Side-chain edits in a minibinder for Hfq

The target is the RNA-binding protein Hfq from Aquificota.

Target sequence: MAKKKGRLQEQFLNAIRKEKVRVNVYLVNGVKLEGKIRYFDPFTILLKEGPRQVLVYKHAITTVIPKREIEFELEEEQQ

Starting binder sequence: SSAAEEILRLAEEGGYSSEGAPAFIAEAFRLFRERPELIEEVARETIRRLIARGSMSLAGSLQWFLDNSEYIYRALQ

The two are predicted to dock like this:
């Protein structure tokens, strides 16, 4: 069984999607993609740039960098 | 760990610029290549510190490296 994705990644992606923040997506081959996240699941991200859409496998991504700061909360255990 | 402190310093100094790829990405790649067994420890510590400082976007970006480190490492071989 593959390791469970961390809660931080899910909340990070969800915040980016909901806030409609443009992101730079850096691929392992050095390519940079840019767009907004329309959809994601455990294995993929769908980037949209105008009328064009690109499905990117998460394992091809070194990182995702929002073009501006975003704020989101992590679920915490009892304080 | 000095590696975690270096990545943290680079992430904080780089901030969010329109140019994108902060220097911490390059340092994380170097760690992947040289000491892949340390990437999880270093990334977790750095993420914890970023979260404590409220740098949630940088924490999220570094979390990507952690979550996909095995795939990234294999792709670089």
């Amino acid at each position: 069984m593959a390791k469970k994705k961390g809660r931080l990644q899910e909340q990070f992606l969800n915040a980016i999607r909901k806030e409609k923040v443009r992101v730079n997506v850096y691929l392992v081959n050095g390519v940079k993609l840019e767009g907004k996240i329309r959809y994601f699941d455990p294995f993929t991200i769908l980037l949209k740039e105008g009328p064009r859409q690109v499905l990117v496998y998460k394992h091809a991504i070194t990182t995702v960098i929002p073009k501006r700061e975003i704020e989101f909360e992590l679920e915490e255990e009892q304080q | 760990s000095s590696a975690a402190e270096e990545i943290l310093r680079l992430a904080e100094e780089g901030g969010y610029s329109s140019e994108g790829a902060p220097a911490f990405i390059a340092e994380a790649f170097r760690l992947f290549r040289e000491r892949p067994e340390l990437i999880e420890e270093v990334a977790r510590e750095t993420i914890r510190r970023l979260i404590a400082r409220g740098s949630m976007s940088l924490a999220g970006s570094l979390q990507w490296f952690l979550d996909n480190s095995e795939y990234i490492y294999r792709a670089l071989q």

All structures here are computer models, and every effect on binding is predicted from them rather than measured.

Problem: What happens when the starting binder takes E19V in a loop and S57W in helix 4?

Solution: Predicted affinity falls sharply, and the mutant cannot be placed reliably on Hfq. Binder E19 has no consistent partner, but S57 rests against target P66 and E69 and hydrogen-bonds to E69 and the I70 backbone. Losing that small hydroxyl side chain is a plausible cause, though the edits are not separated. The starting binder remains the parent sequence.

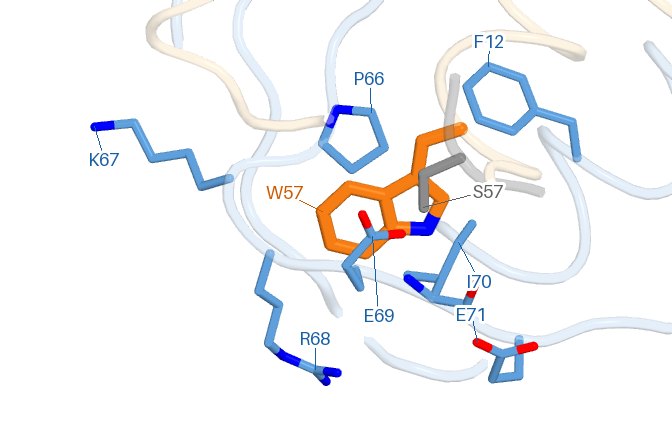
S57W is overlaid on the parent pose near target P66, E69 and I70, with the old side chain gray, the new one orange and target residues blue. Each close-up shows one of several predicted models, with close polar atoms joined by dashes; only those that persist from model to model count as bonds in the text.

Problem: How does the binder fare with Y16R in a loop and G60A in helix 4?

Solution: The pair gives a predicted loss and is dropped. In the parent sequence, Y16 lies against target E69, while G60 grazes target L8 and F12. Either removing the ring or crowding the glycine site could hurt, but the mutant has no dependable bound model to inspect.

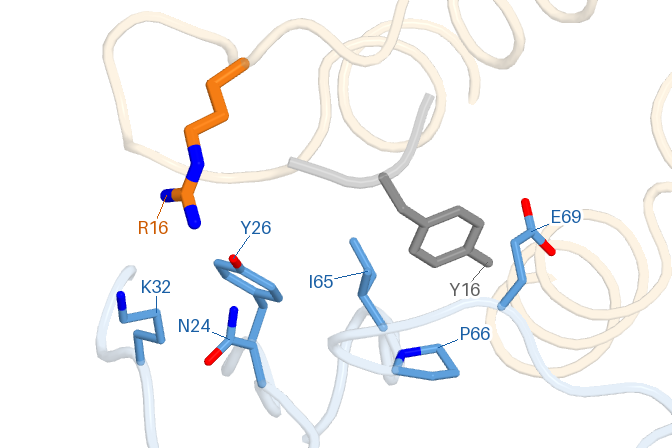
Y16R is superimposed on the parent pose beside target Y26, I65, P66 and E69.

Problem: What does the loop edit S55R do?

Solution: Predicted affinity rises, and S55R joins the parent sequence. Serine has no lasting contact here, whereas the long, positive arginine forms a salt bridge with target E69, the likely source of the gain. Elsewhere, binder N68 gains hydrogen bonds to the backbone of target K58 and I61, while binder I51 loses its packing with target L74 and binder S57 its hydrogen bond to target E69.

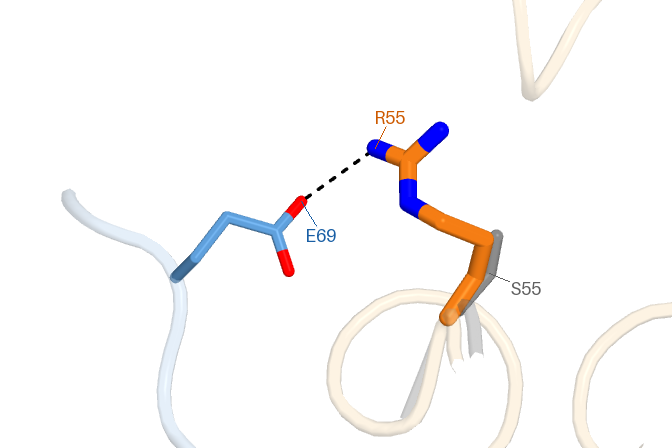
S55R is shown with target E69.

Problem: Does I25M in helix 2 change predicted affinity?

Solution: It falls, so I25 stays. Both side chains lean on target T63, and binder I51 regains target L74. However, binder S61 and W64 lose contacts with target T63, and binder N68 loses its bond to target I61. Flexible methionine may support this region less well than branched isoleucine.

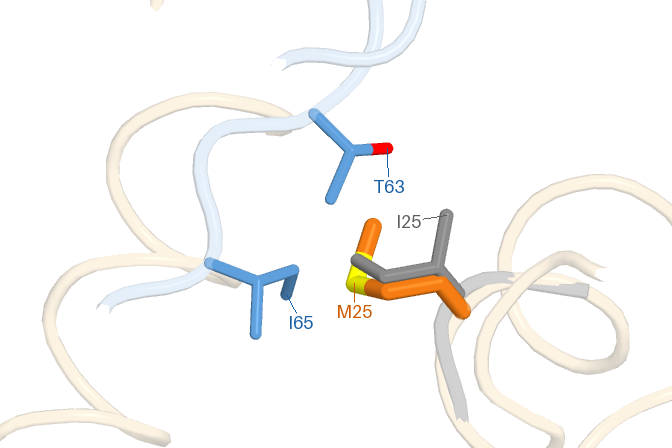
I25M appears beside target T63 and I65.

Problem: What follows from combining A21E in a loop with W64V in helix 4?

Solution: The result is a large predicted gain, and both edits enter the parent sequence. Binder position 21 only brushes target Y26 before and after. Tryptophan at 64 contacts target Q9, L13, I45, K58, I61, T63 and V64, whereas valine covers a smaller patch of Q9, F12 and T63. Binder Q63 also gains packing against target Q9. A compact side chain may let the helix settle better, but neither edit can be credited alone.

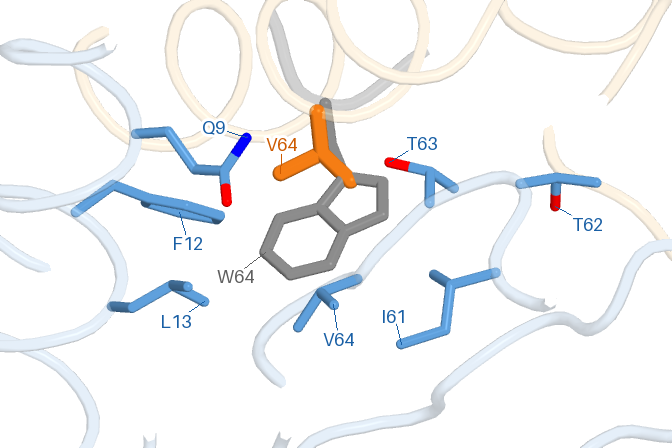
W64V is drawn among target Q9, F12, L13, I61 and T63.

Problem: How does I51M in helix 3 compare with the parent sequence?

Solution: Predicted affinity is about the same, and the edit is not kept. Methionine packs against target L8 and L74, which isoleucine only skims, but the added hydrophobic contact brings no clear benefit.

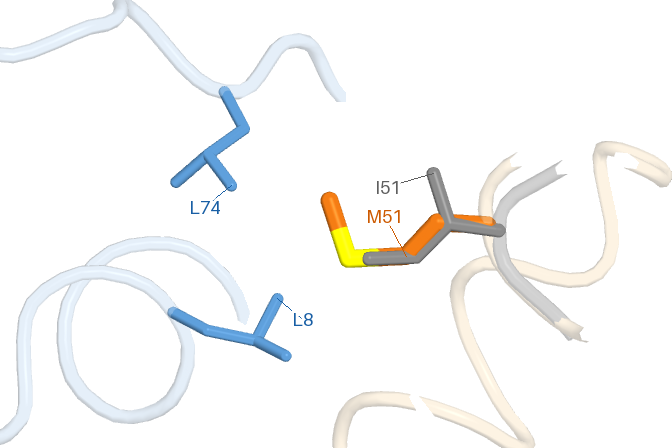
I51M is shown near target L8 and L74.

Problem: What is the effect of I72L in helix 4?

Solution: The prediction hardly moves, so I72 remains. Isoleucine meets target T62 and leucine meets target V28 instead, apparently an even trade between similar nonpolar side chains.

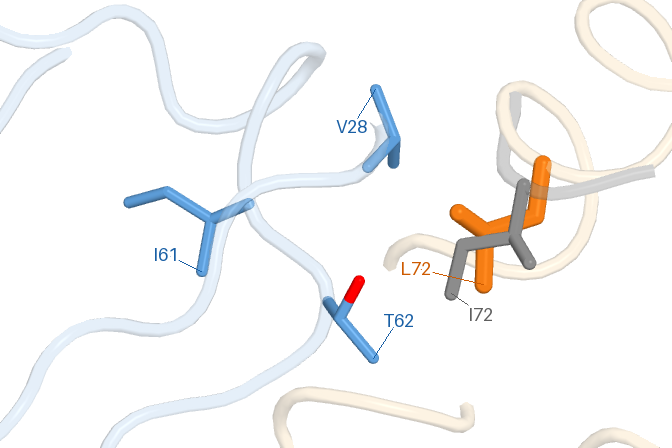
I72L appears with target V28, I61 and T62.

Problem: How does the interface respond to A59Y in helix 4?

Solution: There is a large predicted loss, and A59 stays. Alanine makes only a glancing contact with target L8, while tyrosine presses against L8 and L74. Binder I51 also gains target L74, but binder Q63 loses its packing with target Q9. The bulky ring may disturb the seating of the helix despite the added contacts.

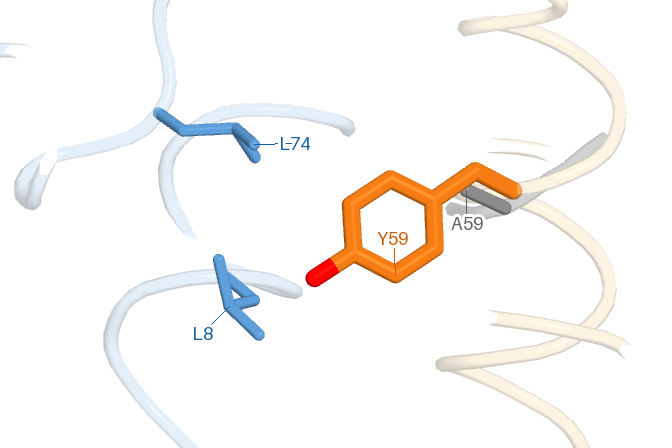
A59Y is drawn beside target L8 and L74.

Problem: What does S57F in helix 4 do on its own?

Solution: Predicted affinity falls steeply, so serine is retained. Phenylalanine lies against target P66, E69 and I70, but cannot make serine's hydrogen bond to the I70 backbone. Along with the earlier mutant containing S57W, this suggests that aromatic bulk is a poor substitute for a small, well-placed hydroxyl.

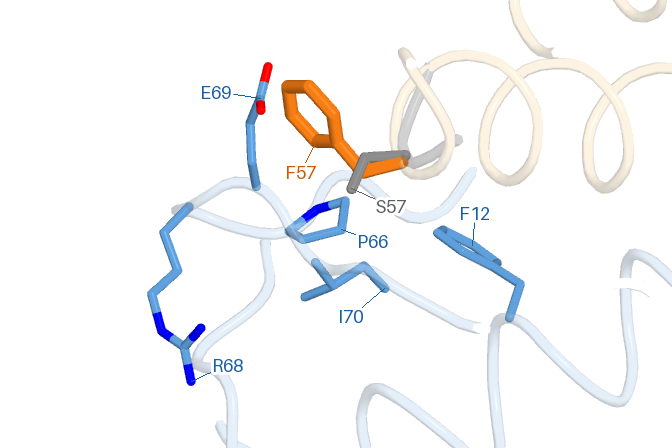
S57F is shown among target F12, P66, E69 and I70.

Problem: Where does the loop edit P22M leave the binder?

Solution: It brings a predicted loss and is set aside. Proline nestles against target Y26 and I65, whereas methionine finds no stable partner, and binder F24 loses target I65 too. New contacts from binder Y16 to target R68 and E69, and from binder E21 to target I65, do not compensate. Proline's rigid ring may hold the loop in a shape that fits these target strands.

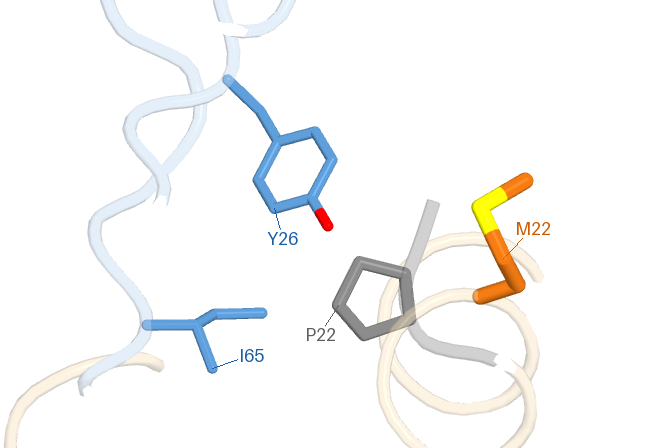
P22M appears next to target Y26 and I65.

Problem: Does N68Q in helix 4 make a difference?

Solution: Predicted affinity holds roughly level, and N68 is kept. Asparagine hydrogen-bonds to the backbone of target K58 and I61, while the longer glutamine simply rests on K58. The contacts do not explain why losing those bonds costs so little.

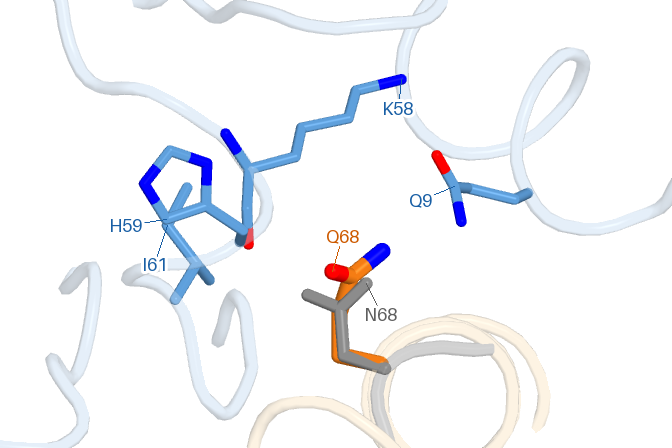
N68Q is drawn with target Q9, K58, H59 and I61.

Problem: What comes of A75L in helix 4?

Solution: There is no clear predicted gain or loss, and the parent sequence stands. Alanine contacts target V28, whereas leucine just grazes target H59, and binder I72 loses target T62. This end of the helix seems to tolerate some rearrangement.

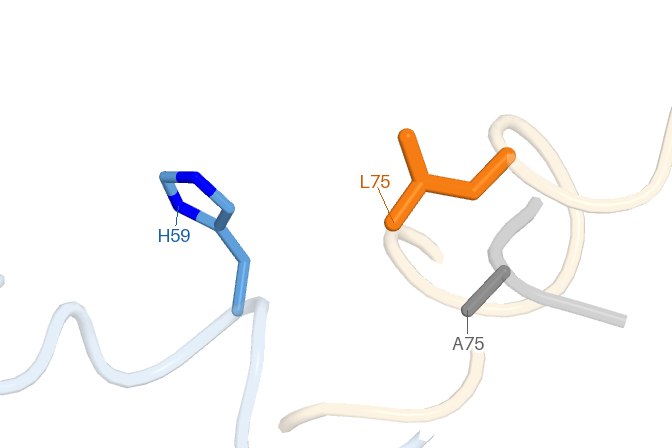
A75L is shown near target H59, with the parent binder overlaid on the mutant's pose.

Problem: How does the mutant carrying Y71R in helix 4 perform?

Solution: Its predicted affinity is essentially unchanged, so Y71 stays. Arginine lies against target H59 as tyrosine does, which may be enough at this site. Packing between binder S57 and target E69, and between binder I72 and target T62, disappears without an evident penalty.

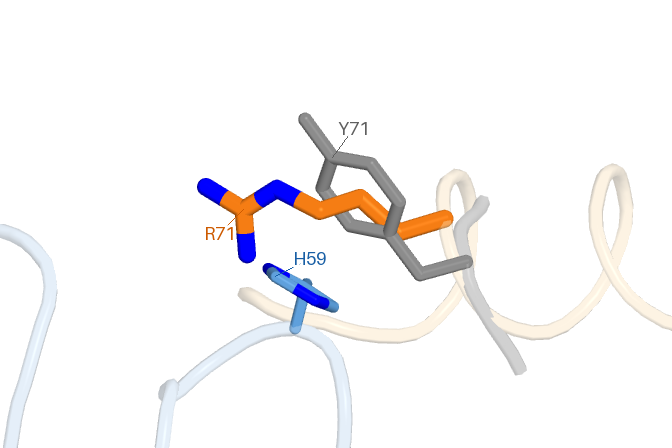
Y71R appears beside target H59.

Problem: What happens with I25A in helix 2?

Solution: Predicted affinity falls, and the edit is discarded. Alanine scarcely reaches target T63, on which isoleucine sits. Since methionine also gives a predicted loss, the site probably needs isoleucine's shape as well as its reach.

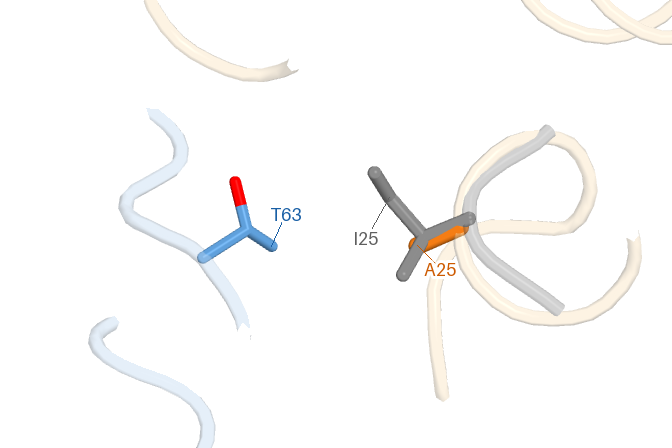
I25A is drawn with target T63.

Problem: What is the joint effect of E21R in a loop and V64F in helix 4?

Solution: The mutant is predicted to bind about as well as the parent sequence, and neither edit is adopted. Where glutamate only brushes target Y26, arginine hydrogen-bonds to the backbone of target L27 and V28. Phenylalanine leaves target F12 and covers the broad patch that tryptophan occupies in the starting binder, while binder Q63 loses packing with target Q9. The edits could be individually neutral or could offset each other.

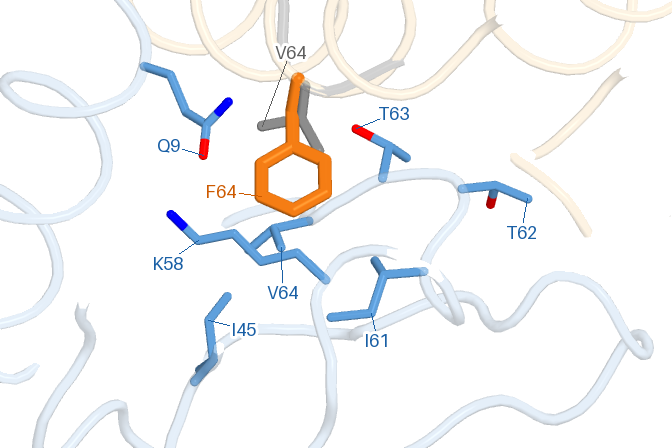
V64F is shown among target Q9, I45, K58, I61, T63 and V64.

Problem: How does F32L in helix 2 affect the prediction?

Solution: It yields a predicted gain and becomes part of the parent sequence. Neither phenylalanine nor leucine makes a sustained contact with Hfq, so the contacts offer no explanation. An adjustment in the binder's own packing is one possibility.

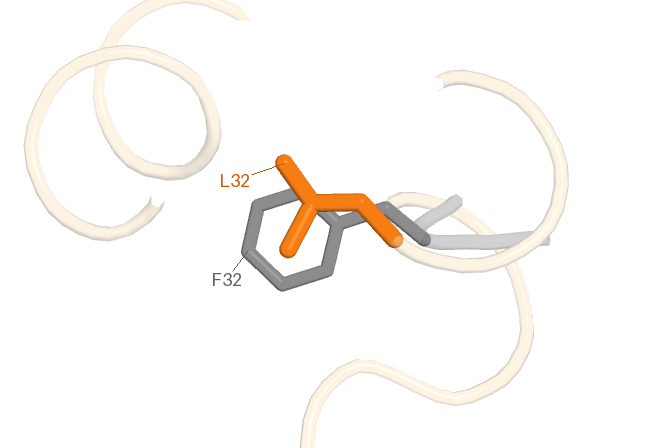
F32L is shown with no target residue close enough to draw.

Problem: What does V64D in helix 4 do to the binder?

Solution: Predicted affinity falls heavily, and no reliable bound arrangement emerges, so valine stays. Valine fits against target Q9, F12 and T63. Aspartate would probably bury a negative charge there, shedding water with no positive partner among those residues.

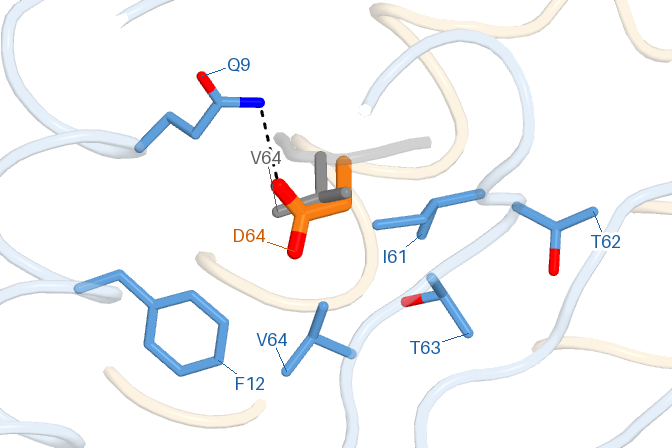
V64D appears amid target Q9, F12, I61 and T63.

The best design overall carries A21E, F32L, S55R and W64V, with a large predicted gain over the start and a confidently modelled interface.

Final binder sequence: SSAAEEILRLAEEGGYSSEGEPAFIAEAFRLLRERPELIEEVARETIRRLIARGRMSLAGSLQVFLDNSEYIYRALQ

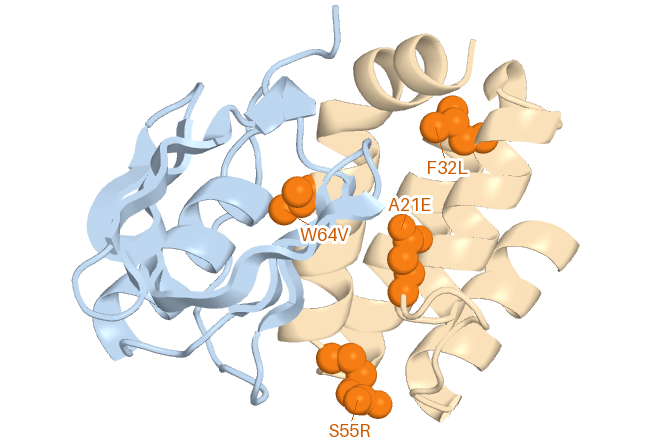
The whole final complex shows Hfq in pale blue and the binder in pale orange, with side chains that differ from the start as orange spheres.

Against this target, the predictions favor an interface carried mainly by binder helix 4. Position 57 suits a small hydrogen-bonding side chain aimed at the target I70 backbone, and position 64 suits a nonpolar one facing target Q9, F12 and T63. Valine at 64 paired with binder E21 does well, as does phenylalanine paired with R21. In the final model, binder M56 meets target F72 and L74, binder S61 hydrogen-bonds to target T63 and V64, and binder Q63 and D67 engage target Q9, though no edit tests these positions.

Outside that helix, the predictions favor a positive R55 opposite target E69, a rigid P22 against target Y26 and I65, a branched I25 on target T63, and leucine at 32, away from the interface. Binder positions 51, 68, 71, 72 and 75 tolerate the alternatives tried. The predictions argue against aromatic bulk at 57 or 59, a negative charge at 64, methionine at 22 or 25, alanine at 25, and Y16R combined with G60A.